Researcher: The target is a bacterial HicA family toxin from a type II toxin-antitoxin system, and the binder is an antibody Fv.

Target: MRRNQLDWRLDDLKAIARALGIDWDQDGTSHCVFRQPGKNHVTVPGKRPIKPRYVRDFLALVDAVKGE

Starting design: VH: QVQLPESGPRLVKPSETLSLTCSVSGESITNKDYSWTWIRQHPGKGLEWIGNIYYSGRANYSPSLKTRLTISIDTSKNQFYLRLNSATAADTAVYYCARFNNSLVPKLFGPIEEDVWGQGTTVTVSS VL: DIVMTQSPLSLPVTPGEPASISCRSSQSLRLAVDLTLLDWYLQKPGQSPQLLIYLASKRASGVPDRFSGSGSGTYFTLKISRVEAEDVGVYYCMQSLRVPYTFGQGTKVEIK

Folding the sequences together gives this model.
Amino acid sequence: MRRNQLDWRLDDLKAIARALGIDWDQDGTSHCVFRQPGKNHVTVPGKRPIKPRYVRDFLALVDAVKGE
Amino acid sequence: QVQLPESGPRLVKPSETLSLTCSVSGESITNKDYSWTWIRQHPGKGLEWIGNIYYSGRANYSPSLKTRLTISIDTSKNQFYLRLNSATAADTAVYYCARFNNSLVPKLFGPIEEDVWGQGTTVTVSS
Amino acid sequence: DIVMTQSPLSLPVTPGEPASISCRSSQSLRLAVDLTLLDWYLQKPGQSPQLLIYLASKRASGVPDRFSGSGSGTYFTLKISRVEAEDVGVYYCMQSLRVPYTFGQGTKVEIK
């Protein structure tokens, strides 16, 4: 588990989203919802470090946007 | 087994259009994980990325060639194409097509499939 | 454009000895903490290039473990722990962070 631990922060995801034109909303401080028209939303809890599952979900959205 | 043979005229006259076809076999060109790429190598020189295309038709071009370059895709024929207008002797090179893995999830969380390159085709631009 | 600079450009080697090639980028290649978009390729004589290393340090499928990559940010190293005769060819680093993707000039590895 430690060998696959990622040290990602929500600001890292937001920076990537900004670069690709992926919109996001953060209500308060508990989670961030990333949106792309025609795709399922990706919701990421703000707790550090972001668990690998949420990084995978976010990057799957990124990959889908890049392939369009 | 995936293969990417390049084809097209090997001799092009100056000012004419350099046109190449990459035929993809053993896999559908519509796989969203890949970008379909053209790379060239001038005689005795290094590799130069010249552009790519996604199955959607979205393409990216090297700025140095952008005004003369078109990359297109025909998913029904499982092929993608290079068209370089107004050829000069400086365009003489070996041209490769390649399948690049463009997806971040497989790179980060698992092993990627091998990239696949064609064998290369030499195009000479000469009178 | 991101400029990639390799050193050395020519590397004569003796089989069984280590080899090291460096690559420097004009901009950071780090997209995120675990995503550094730097690849290494080998072009053996008369062959098409083949991927050796991706994400700066991960070996592609089938690549021997004598090949290792390291670095982050702007400075990267490819190491061959014990060079074999089949390792000759031209090594290229490539960045895939920003279009246009760019290669280093290449490092020609030859048997001495």

Where is the site?

Modeller: It spans a loop around Trp8, helical residues Asp12 and Ile16, and the helix from Pro52 to Gly67, followed by Glu68. Binder residues carry VH or VL, and numbering is sequential along each chain. All structures and binding effects here come from computation, not measurement.

Researcher: The first round is VH N102I + VL D34L. VH Asn102's backbone hydrogen-bonds to the target's Lys66, and VL Asp34 rests against Leu6. Does this undermine the starting design?

Modeller: Yes, predicted binding falls sharply, with no reliable pose. Both changes swap polar for hydrophobic side chains, but either could be responsible.

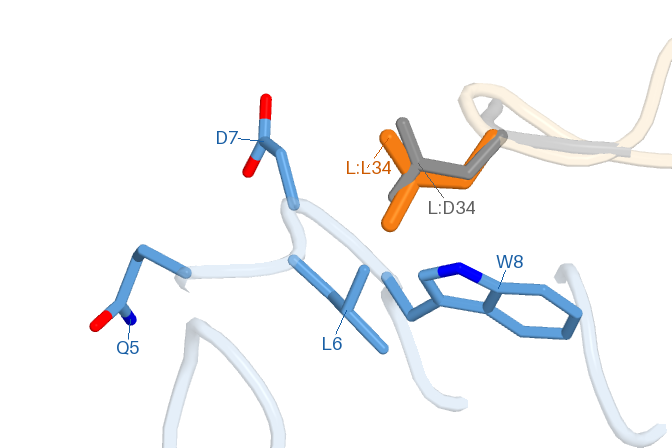
VL D34L overlaid on the earlier pose near Leu6 and Trp8, with the old side chain gray, the new orange and target residues blue. In every panel, a dashed line is a polar contact in that particular model; the text counts only contacts that most of the models share.

Researcher: VH Tyr54 lies against Lys66 and Gly67, and VL Asp34 against Leu6. Is VH Y54Q + VL D34M predicted to bind more strongly?

Modeller: No, much more weakly, and its placement is uncertain. Losing the ring or the carboxylate may be costly.

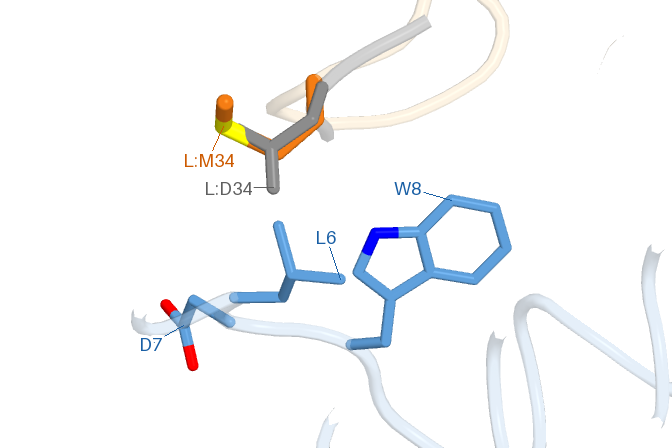
VL D34M overlaid on the earlier pose near Leu6, Asp7 and Trp8.

Researcher: VL Val33 touches Asp7 and Trp8, and VL Leu35 touches Trp8 and Leu59. What would you anticipate from VL V33P + L35I?

Modeller: A predicted improvement, making this the best design so far. Both positions keep their partners and VL Pro33 adds Asp12, although VH Tyr54 loses Lys66. Proline may steady the loop.

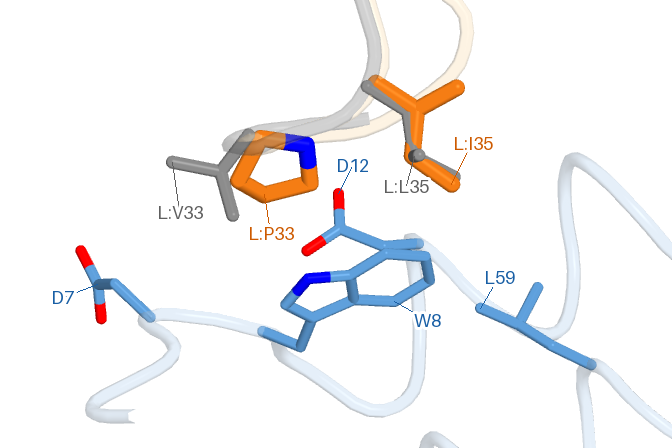
VL V33P + L35I with Asp7, Trp8, Asp12 and Leu59.

Researcher: VH Arg58 hydrogen-bonds to the Lys66 and Glu68 backbone. VH Ser103 and Leu104 meet Asp63, and VH Leu108 grazes Leu59 and its neighbours. How would you categorise VH R58K + S103E + L104I + L108I?

Modeller: Strongly affinity-reducing in the prediction, with no dependable pose. Glutamate beside Asp63 could be repelled, though the changes aren't separated.

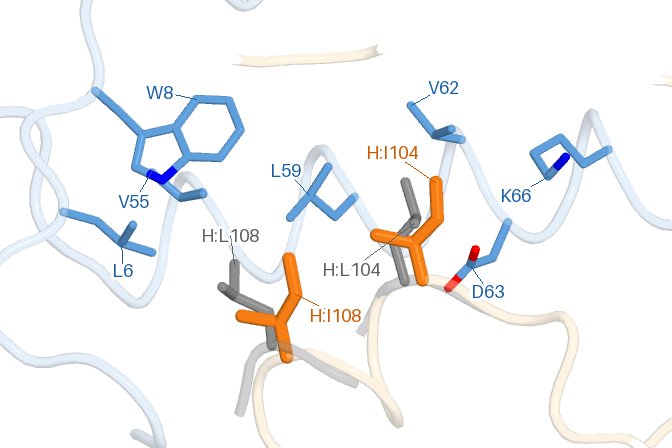
VH L104I + L108I with Trp8, Leu59, Val62 and Asp63.

Researcher: VH Pro106 only brushes Asp63, and VL Asp34 now hydrogen-bonds to Trp8 as well as touching Leu6. With VH Arg58 and Leu108 as before, would VH R58K + P106G + L108V + VL D34R be a gain or a loss?

Modeller: Neither, as modelled, so it isn't kept. VH Lys58 preserves the backbone bonds, VH Val108 meets Leu59, and VL Arg34 forms a salt bridge with Asp12. VL Pro33 loses Trp8, so gains and losses may cancel.

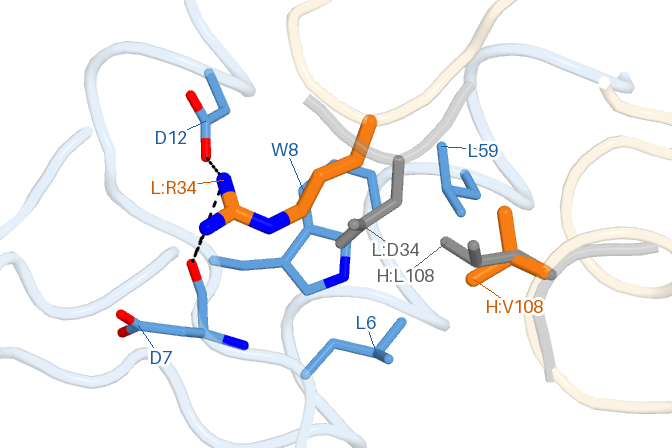
VL D34R + VH L108V near Trp8, Asp12 and Leu59, with the old binder overlaid on the new pose.

Researcher: VH Leu104 bonds to Asp63 through its backbone, and VL Ile35 contacts Trp8 and Leu59. Does VH L104F + VL I35L undermine the best design so far?

Modeller: No, it is predicted to build on it, and both changes are kept. VH Phe104 retains the bond and adds Leu59, Val62 and Lys66, while the restored VL Leu35 has the same partners. The ring probably covers a hydrophobic stretch of helix.

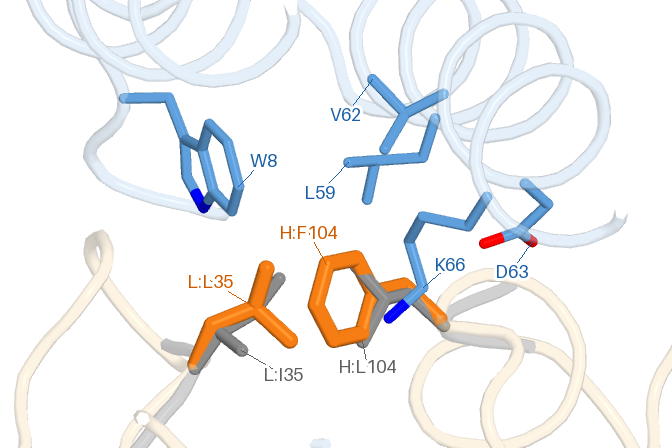
VH L104F + VL I35L with Trp8, Leu59, Val62 and Lys66.

Researcher: Given those contacts, both including Leu59, is VH F104Y + VL L35Y expected to bind more strongly?

Modeller: No, far more weakly, without a settled pose. Extra bulk or a buried hydroxyl may not suit this patch.

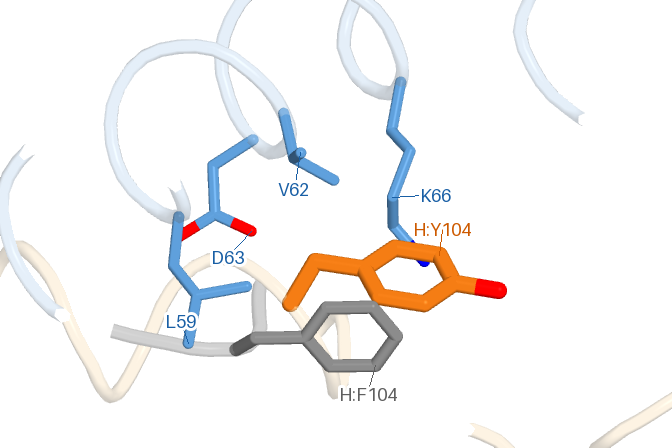
VH F104Y overlaid on the earlier pose near Leu59, Val62 and Lys66.

Researcher: VH Ser103 sits against Asp63, and VH Leu108 currently touches Met1. What should VH S103W + L108W do?

Modeller: Cause a steep predicted decline. No convincing complex emerges, perhaps because one or both tryptophans lack room.

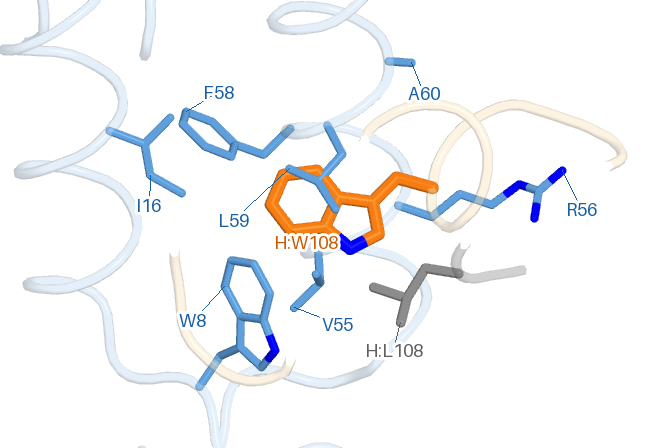
VH L108W overlaid on the earlier pose near Trp8, Val55 and Leu59.

Researcher: Next is VH N101W + N102Q + VL R30Y + K58R. Only VH Asn102 has a steady target contact, its backbone bond to Lys66. Which category?

Modeller: Affinity-enhancing, by prediction, and all four carry forward. VH Gln102 keeps that bond, adds hydrogen bonds to Lys66 and the Asp63 backbone, and lies against Gly67. VL Tyr30 skims Asp12, and the other two stay clear. Glutamine's longer reach is a plausible cause, though it isn't isolated.

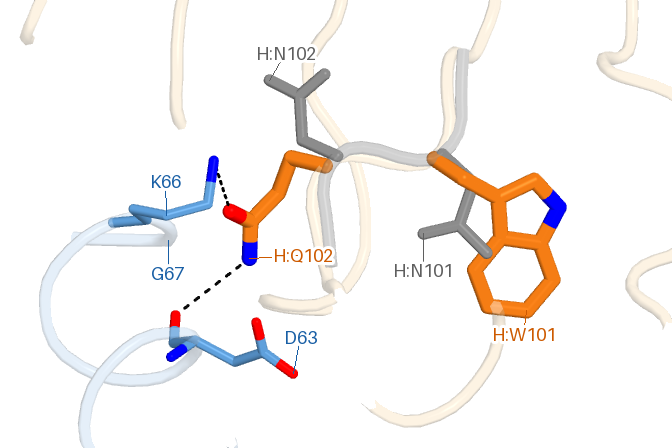
VH N102Q + N101W with Asp63, Lys66 and Gly67.

Researcher: VH Arg58 holds the Lys66 and Glu68 backbone. VL Pro33 contacts Asp7, Trp8 and Asp12, with a backbone bond to Trp8. Is VH R58E + VL P33Y a gain or a loss?

Modeller: A large predicted loss, with no trustworthy pose. Glutamate cannot donate arginine's hydrogen bonds and may repel Glu68.

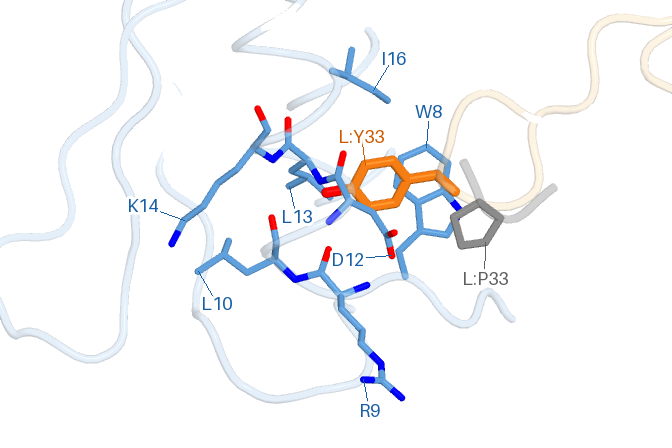
VL P33Y overlaid on the earlier pose near Trp8, Asp12 and Ile16.

Researcher: Does VL P33Y + D34V, replacing two residues that hydrogen-bond to Trp8, undermine the best design so far?

Modeller: Yes, predicted binding is weaker. VL Tyr33 just grazes Asp12, while VL Val34 rests on Leu6, Trp8 and Asp12. Both hydrogen bonds vanish and VL Ala32 leaves Trp8, which probably loosens the loop's grip.

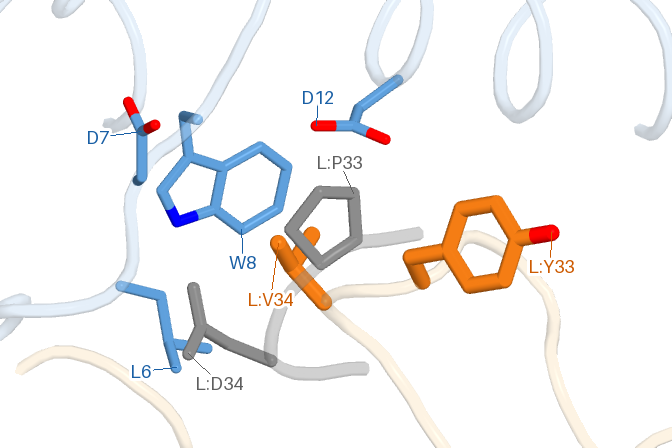
VL D34V + P33Y near Leu6, Trp8 and Asp12, with the old binder overlaid on the new pose.

Researcher: VH Phe109 contacts Leu6, Val55 and Arg56, and VH Arg58 has its backbone bonds. Is VH R58P + F109Y predicted to bind more strongly?

Modeller: No, much more weakly. VH Pro58 merely touches Glu68. VH Tyr109 bonds to the Pro52 backbone and keeps Arg56, but loses Leu6 and Val55. Weakening both ends of the helix likely outweighs the new bond.

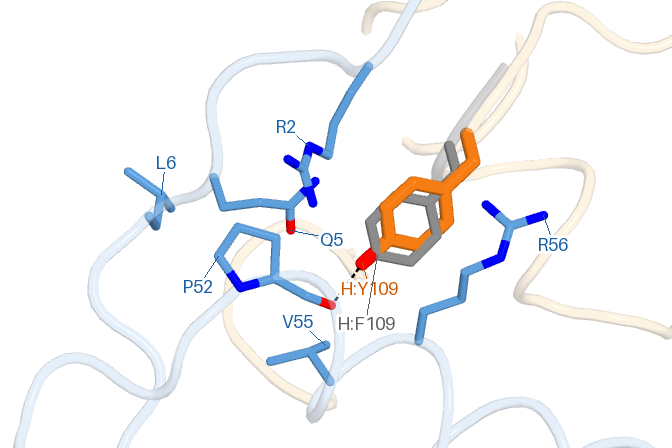
VH F109Y with Leu6, Pro52, Val55 and Arg56.

Researcher: What would you expect from VH R58E + VL L35F, replacing that arginine and the leucine against Trp8 and Leu59?

Modeller: A large computed decline, with the pose unresolved. The charge reversal is again suspect, and the ring may crowd Trp8.

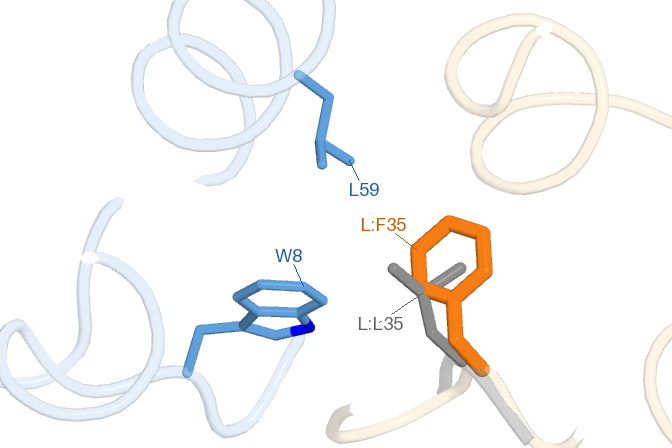
VL L35F with Trp8 and Leu59.

Researcher: How would you class VH F109E + VL P33V, changing the ring on Leu6 and Val55 and the proline on Trp8?

Modeller: Strongly affinity-reducing, as modelled, with no clear placement. The starting design accommodated VL Val33, so a charge against hydrophobic residues seems the likelier cause.

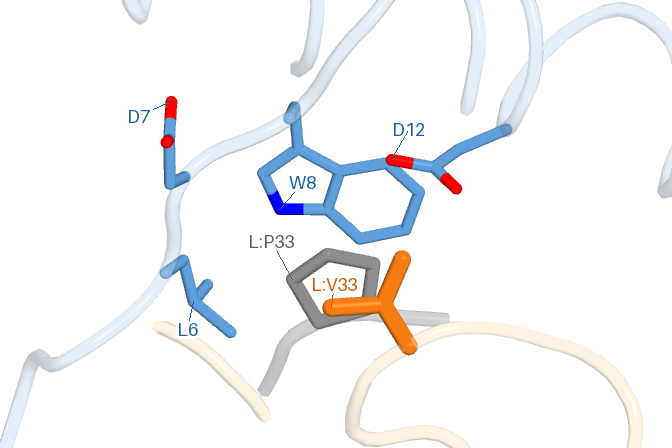
VL P33V with Leu6, Asp7, Trp8 and Asp12.

Researcher: VH Lys32 brushes Gly67, VH Phe104 covers Leu59, Val62 and Lys66, and VL Pro33 and Asp34 bond to Trp8. Is VH K32Y + F104L + VL P33T + D34I a gain or a loss?

Modeller: A predicted loss. VH Tyr32 gains Asp63 and Ala64, VL Thr33 bonds to Asp12, and VL Ile34 touches Trp8 and Asp12. That apparently cannot replace the ring's packing and both Trp8 hydrogen bonds.

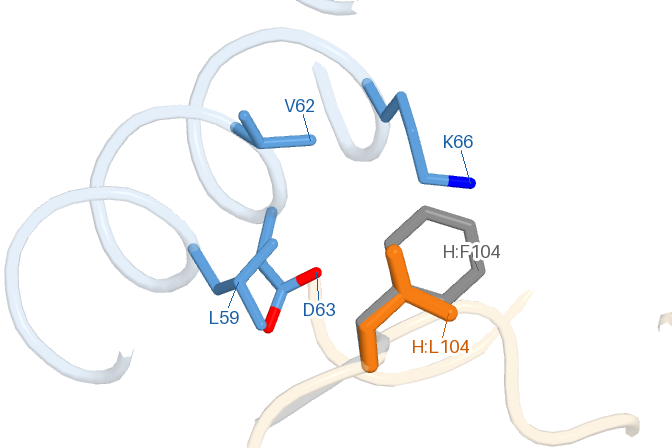
VH F104L with Leu59, Val62, Asp63 and Lys66.

Researcher: Which design is best overall?

Modeller: The one from round nine, carrying VH N101W + N102Q + L104F + VL R30Y + V33P + K58R. Its interface is confidently modelled, and its predicted binding is far better than the start's.

Final design: VH: QVQLPESGPRLVKPSETLSLTCSVSGESITNKDYSWTWIRQHPGKGLEWIGNIYYSGRANYSPSLKTRLTISIDTSKNQFYLRLNSATAADTAVYYCARFWQSFVPKLFGPIEEDVWGQGTTVTVSS VL: DIVMTQSPLSLPVTPGEPASISCRSSQSLYLAPDLTLLDWYLQKPGQSPQLLIYLASRRASGVPDRFSGSGSGTYFTLKISRVEAEDVGVYYCMQSLRVPYTFGQGTKVEIK

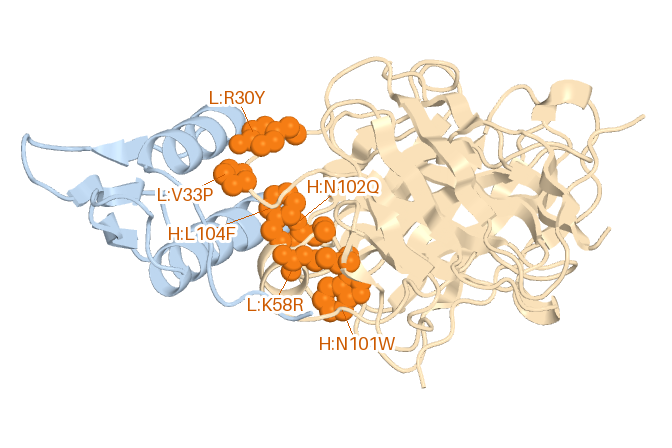
The whole final complex, with the target pale blue, the binder pale orange and changed side chains as orange spheres.

Researcher: So what does this target want?

Modeller: The predictions favor phenylalanine at VH 104 and 109 against the hydrophobic surface around Leu6, Val55, Leu59 and Val62. The helix end suits hydrogen-bond donors, VH Gln102 and Arg58, with VH Tyr54 alongside, while the VH 104 and 105 backbone holds Asp63. Around Trp8 they favor VL Pro33, a polar residue such as aspartate at VL 34, and leucine at VL 35.

Mostly on evidence from combined changes, they disfavor glutamate at VH 58, 103 or 109, tryptophan at VH 103 or 108, tyrosine replacing either phenylalanine, aromatics at VL 33 or 35, and hydrophobic residues at VL 34.